# Designing a minibinder against peptidyl-prolyl cis-trans isomerase C

The surface covered by this binder, on peptidyl-prolyl cis-trans isomerase C, is built from strands, loops and helical segments. It combines hydrophobic side chains with charged residues and exposed backbone groups. The binder is a helical protein of 90 residues.

Target sequence: MANKVKASHILVDKHSQAEKIHDQVTKHNFSNLAKNFSTCPSRKKGGNLGEFGRGQMVKEFDKVVFAMEVGEISKPVKTKFGYHIIMRTK

Starting binder: SAYEKKIRKLVEGKSISELAEIVKELVSQFEKKKLSFRNFMIAMKILLKIGEKEGNGLFLFVSLATEDVLVNGGISRKMAKKIVSDLIDD

At the start, binder residues Phe30, Phe37, Leu70 and Ile75 gather around target Phe81, while binder Met41, Ile83, Asp86 and Leu87 surround target Pro41. Binder Glu31, Arg38 and Asp86 form salt bridges with target Lys80, Asp13 and Lys45, respectively.

All structures and binding outcomes here are computational estimates, and none has been measured. Each variant is compared with the baseline, the best design so far, and its changes are kept only if it does better.

## 1. S17D and L26K

Introducing S17D and L26K is predicted to lower binding sharply. Neither Ser17 nor Leu26, both in binder helix 2, has a steady target contact, yet the variant cannot be placed reliably on the target. Replacing a hydrophobic leucine with a charge may disturb the binder's own packing.

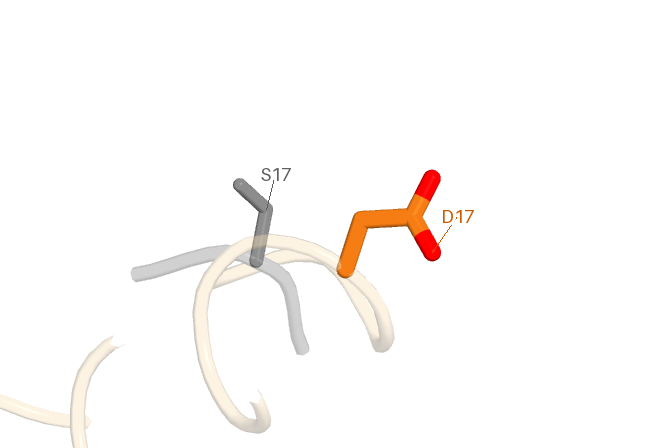
S17D, with no target residue nearby; close-ups show old side chains in gray, new ones in orange and any target residues in blue. Each close-up shows one of several predicted models, with close polar atoms joined by dashes; the text goes by what most predictions agree on, which may be fewer bonds.

## 2. N72Y and G74S

With N72Y and G74S, the modelled interaction suffers badly, and no clear binding mode emerges. Binder Asn72, in helix 4, only grazes target Lys80, as loop residue Gly74 does target Met57 and Val58. This turn may lack room for larger side chains, or need glycine's backbone freedom.

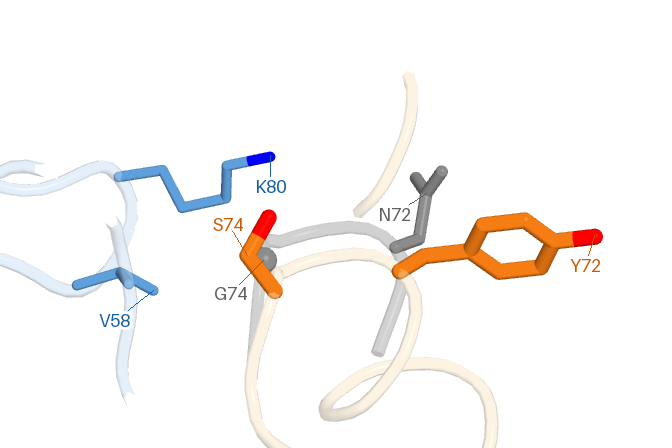
G74S and N72Y beside target Val58 and Lys80.

## 3. R38Q and L70H

With R38Q and L70H, predicted binding comes out much weaker than the baseline, with the binder's position uncertain. Binder Arg38, in helix 3, pairs with target Asp13, hydrogen-bonds to the backbone of target Phe37 and rests on target Thr39. Glutamine lacks the charge for that pairing, while histidine puts a polar ring where binder Leu70 meets target Phe81. Either could be responsible.

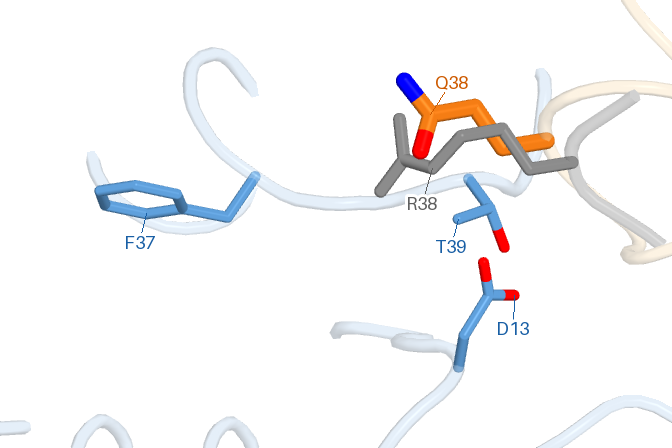
R38Q overlaid on the baseline pose, near target Asp13, Phe37 and Thr39.

## 4. E12K and S17D

Consider E12K and S17D, which together worsen predicted binding. These binder positions, in a loop and helix 2, make no lasting target contact before or after, so contacts do not explain the result. The loss is milder than in variant 1, which shares S17D, suggesting that L26K adds to the damage there.

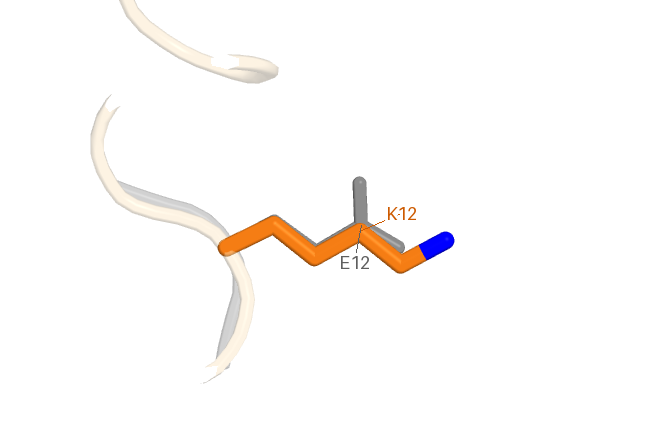
E12K, with no target residue close enough to draw.

## 5. G73V and S76L

Computationally, the binder carrying G73V and S76L compares very unfavorably with the baseline and has no dependable placement. Binder loop residue Ser76 normally lies against target Gln56 and hydrogen-bonds to its backbone. Leucine removes the serine hydroxyl, and valine may crowd the spot where binder Gly73 brushes target Val58, Lys80 and Phe81.

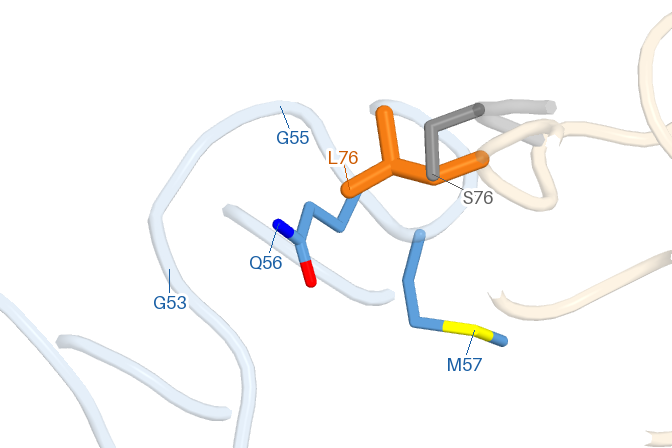
S76L on the baseline pose, beside target Gly55, Gln56 and Met57.

## 6. L60F and S85D

Introducing L60F and S85D is expected to lower binding greatly, leaving the complex poorly defined. Binder Leu60 in helix 4 and Ser85 in helix 5 do not consistently touch the target. Interface contacts offer no explanation, though the binder's fold may be affected.

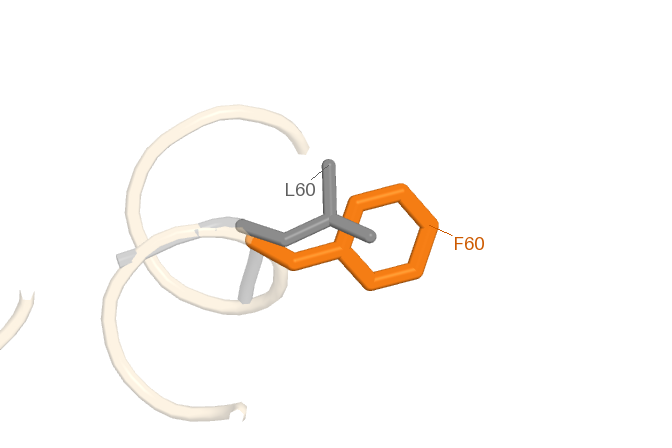
L60F on the baseline pose, with no target residue nearby.

## 7. R38I and G74I

The modelled interaction of the R38I and G74I variant suffers heavily, with no reliable bound arrangement. Isoleucine cannot reproduce the salt bridge from binder Arg38 to target Asp13, and it places a branched side chain in the binder loop beside target Met57 and Val58. Both positions were also changed in earlier unfavorable pairs, so either could matter.

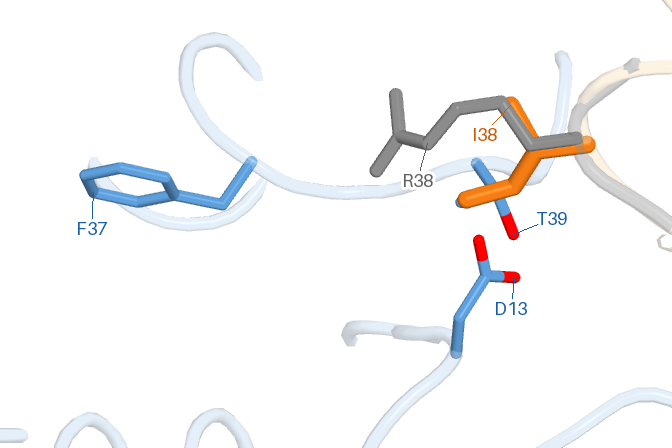
R38I on the baseline pose, near target Asp13, Phe37 and Thr39.

## 8. E31L and L87A

With E31L and L87A, computed binding comes out far weaker, and the docking is uncertain. Binder Glu31 in helix 2 loses the charge that pairs it with target Lys80. In helix 5, alanine is probably too short to cover target Pro41 as Leu87 does.

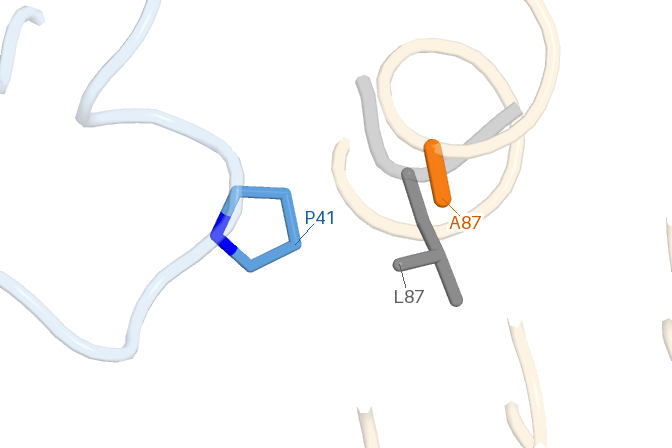
L87A on the baseline pose, next to target Pro41.

## 9. F37Q and I83V

Consider F37Q and I83V, which greatly worsen predicted binding and yield no convincing complex. Binder Phe37 in helix 3 lies against target Leu11 and Phe81, a hydrophobic setting that probably suits glutamine poorly. Valine also trims binder Ile83 where it meets target Pro41.

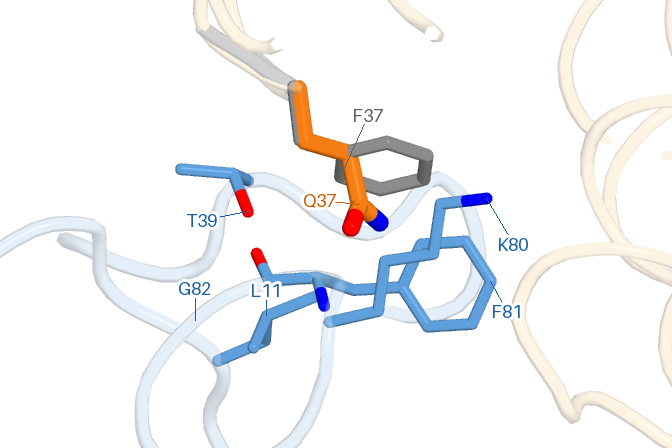
F37Q on the baseline pose, among target Leu11, Thr39 and Phe81.

## 10. F37D and K82E

Computationally, the binder carrying F37D and K82E binds far less favorably and finds no settled position. Aspartate brings a charge to target Leu11 and Phe81, where shedding its water would probably be costly. Glutamate's side chain cannot donate the hydrogen bond that binder Lys82, in helix 5, makes to the backbone of target Glu51, and the two acids may repel.

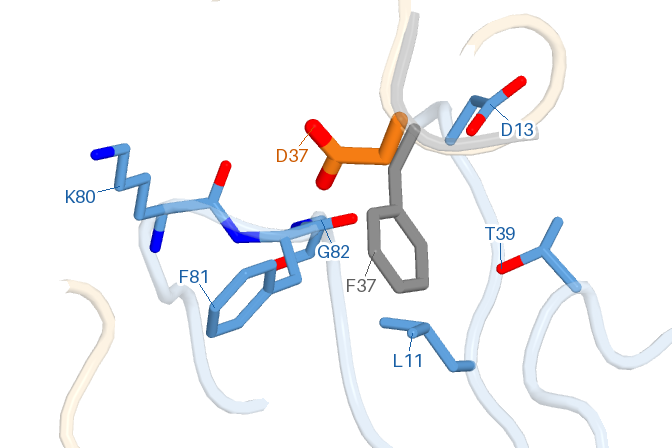
F37D on the baseline pose, near target Leu11, Asp13 and Phe81.

## 11. L70F and I83F

Introducing L70F and I83F is predicted to raise binding greatly, and this variant becomes the baseline. In helix 4, binder Phe70 keeps leucine's contact with target Phe81, now between two aromatic residues. In helix 5, binder Phe83 trades isoleucine's contact with target Pro41 for target Cys40, Leu49 and Met57.

Elsewhere, binder Phe37 reaches target Thr39, and the backbone of binder Arg38 gains a hydrogen bond to target Asp13. Binder Phe30 leaves target Lys80, while binder Ser76 and Lys82 each lose a hydrogen bond to the target backbone. Fuller hydrophobic packing plausibly outweighs these losses, though neither phenylalanine can be credited alone.

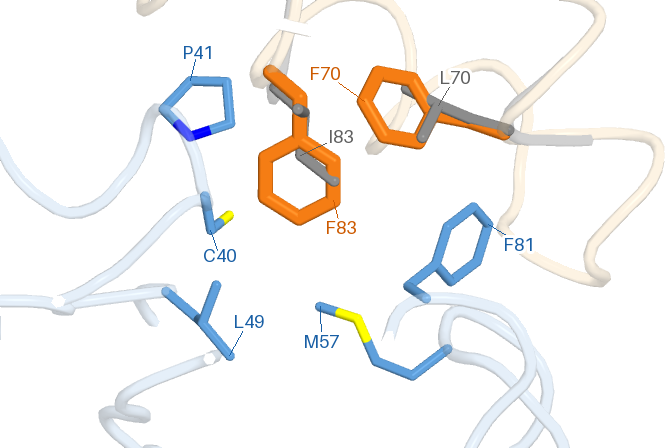
I83F and L70F with target Cys40, Pro41, Leu49, Met57 and Phe81.

## 12. F37L and R38E

For the F37L and R38E variant, the predicted interaction suffers severely, and its geometry is unresolved. Leucine offers less surface than binder Phe37 to target Leu11, Thr39 and Phe81. Glutamate reverses the charge of binder Arg38 beside target Asp13, probably creating repulsion.

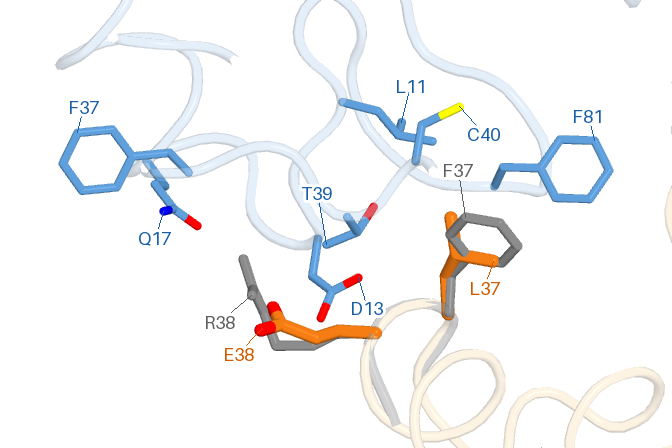
F37L and R38E on the baseline pose, near target Leu11, Asp13, Thr39 and Phe81.

## 13. F37W and S76A

With F37W and S76A, modelled binding comes out much weaker. Binder Trp37 still meets target Leu11, Thr39 and Phe81, and binder Ala76 keeps its packing and backbone hydrogen bond with target Gln56. However, binder Arg38 loses its hydrogen bond to the backbone of target Phe37. The larger ring may displace its neighbor, but the contacts explain little of so large a drop.

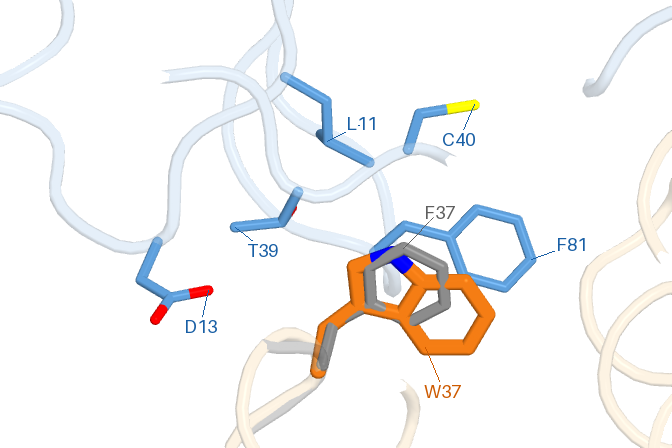
F37W among target Leu11, Asp13, Thr39, Cys40 and Phe81.

## 14. F37H and M41Q

Consider F37H and M41Q, which sharply worsen expected binding and leave no trustworthy placement. Both make the contact face of binder helix 3 more polar. Histidine keeps a ring but probably suits target Leu11 and Phe81 less well, and glutamine replaces the methionine lying on target Pro41.

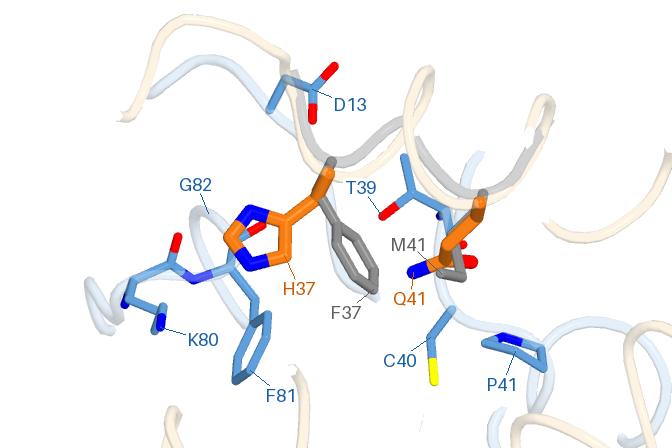
F37H and M41Q on the baseline pose, beside target Thr39, Pro41 and Phe81.

## 15. F70A and S76K

Computationally, the binder carrying F70A and S76K binds much less favorably, with its orientation in doubt. Alanine removes the helix 4 ring that meets target Phe81, probably leaving a gap. Lysine puts a long, charged side chain where the binder loop closely approaches target Gln56.

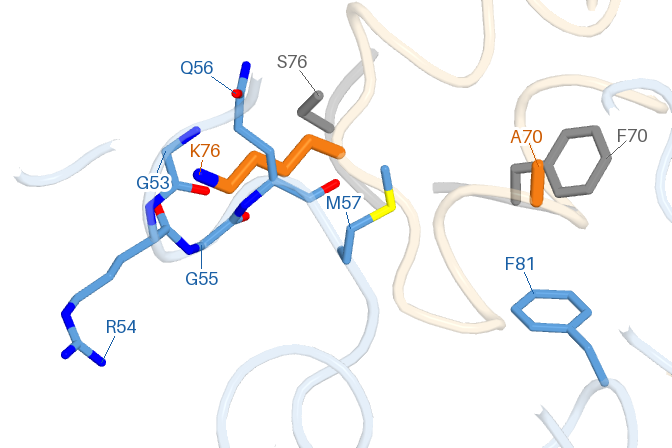
S76K and F70A on the baseline pose, near target Arg54, Gln56 and Phe81.

## 16. F30N and F37M

Introducing F30N and F37M is predicted to lower binding steeply. In helix 2, binder Asn30 loses phenylalanine's contact with target Phe81. Binder Met37 keeps that partner but no longer reaches target Leu11 or Thr39. The salt bridge from binder Glu31 to target Lys80 also disappears, as do the hydrogen bonds from binder Arg38 to the target. The rings may therefore help position their polar neighbors.

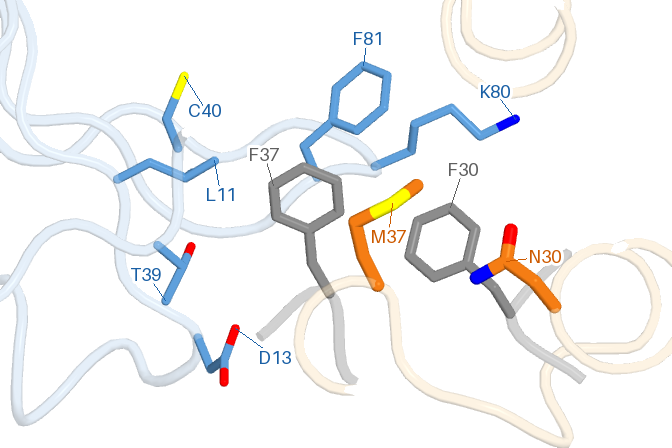
F37M and F30N with target Leu11, Thr39, Lys80 and Phe81.

## 17. G74L and L87M

The computed interaction of the G74L and L87M variant suffers greatly, giving no clear complex. Binder Gly74 skims target Gly55, Met57 and Val58, and binder Leu87 rests on target Pro41. Methionine is a fairly conservative replacement, whereas serine, isoleucine and leucine at position 74 all accompany large losses. This suggests a need for glycine, although each came with another change.

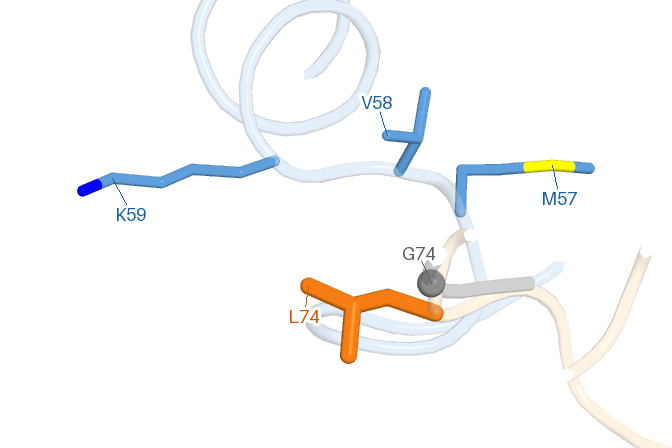
G74L beside target Met57, Val58 and Lys59.

## 18. K24L and I75Y

With K24L and I75Y, predicted binding comes out stronger, and both changes join the baseline. Binder Tyr75 keeps isoleucine's contacts from the loop to target Met57, Val58 and Phe81, while binder Phe83 loses touch with target Met57. The broad ring may cover this patch better. Position 24 has no steady target contact either way, but leucine could stabilize binder helix 2, so the gain belongs to the pair.

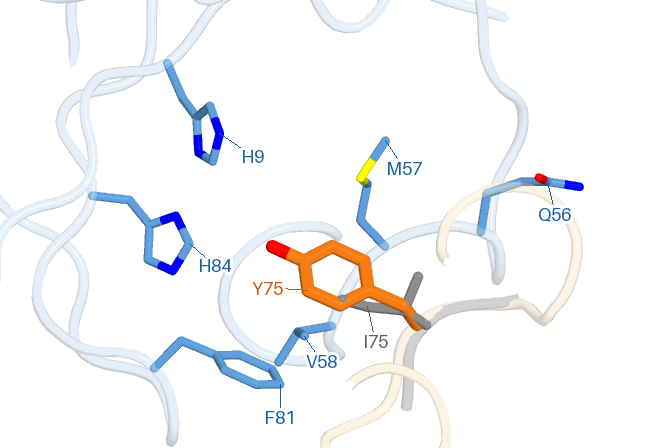
I75Y among target His9, Met57, Val58, Phe81 and His84.

## 19. F37P and L87P

Consider F37P and L87P, which make predicted binding far worse and the bound structure uncertain. They remove the binder's ring against target Leu11, Thr39 and Phe81 and its leucine against target Pro41. Proline also lacks a backbone amide hydrogen and may distort helices 3 and 5.

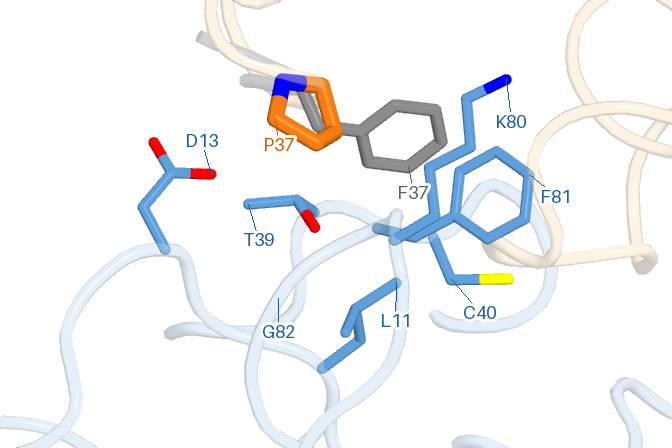
F37P on the baseline pose, near target Leu11, Thr39 and Phe81.

## What the target wants from a binder

The best design is variant 18, which carries K24L, L70F, I75Y and I83F. Its interface is modelled with confidence, and its predicted binding is far better than that of the starting design.

Final binder: SAYEKKIRKLVEGKSISELAEIVLELVSQFEKKKLSFRNFMIAMKILLKIGEKEGNGLFLFVSLATEDVFVNGGYSRKMAKKFVSDLIDD

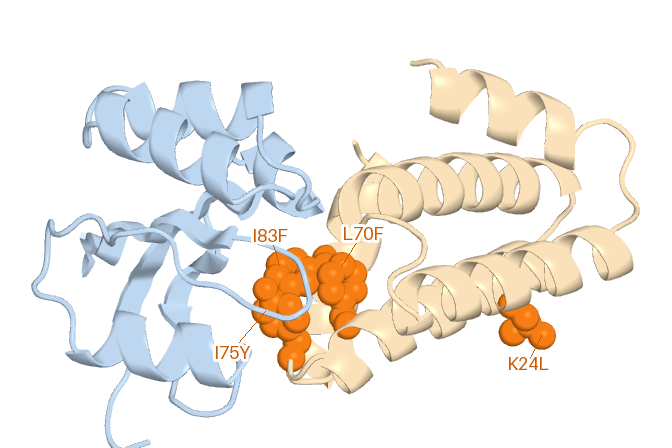
The final complex, with the target pale blue, the binder pale orange and side chains that differ from the start as orange spheres.

The predictions favor aromatic side chains over the target's hydrophobic surface. Binder Phe30, Phe37, Phe70 and Tyr75 surround target Phe81, with Tyr75 also covering target Met57 and Val58, while binder Phe83 reaches target Cys40 and Leu49. Aliphatic residues complete the packing: binder Met41 and Leu87 on target Pro41, and binder Met79 on target Gln56 and Met57.

Around this core, the favored design keeps complementary polar groups. Binder Arg38 hydrogen-bonds to target Asp13 and the backbone of target Phe37, and the small binder Ser76 to target Gln56. Binder Glu31, Asp86 and Asp90 pair with target Lys80, Lys45 and Arg43, respectively.

The predictions argue against replacing binder Phe37, even with another ring, or giving up Arg38. They also disfavor enlarging the binder's Gly73, Gly74 or Ser76, making its hydrophobic contacts smaller or strongly polar, and putting proline in its helices. Positions away from the target are not automatically safe to change. Because all changes came in pairs, each preference at a single position remains an inference.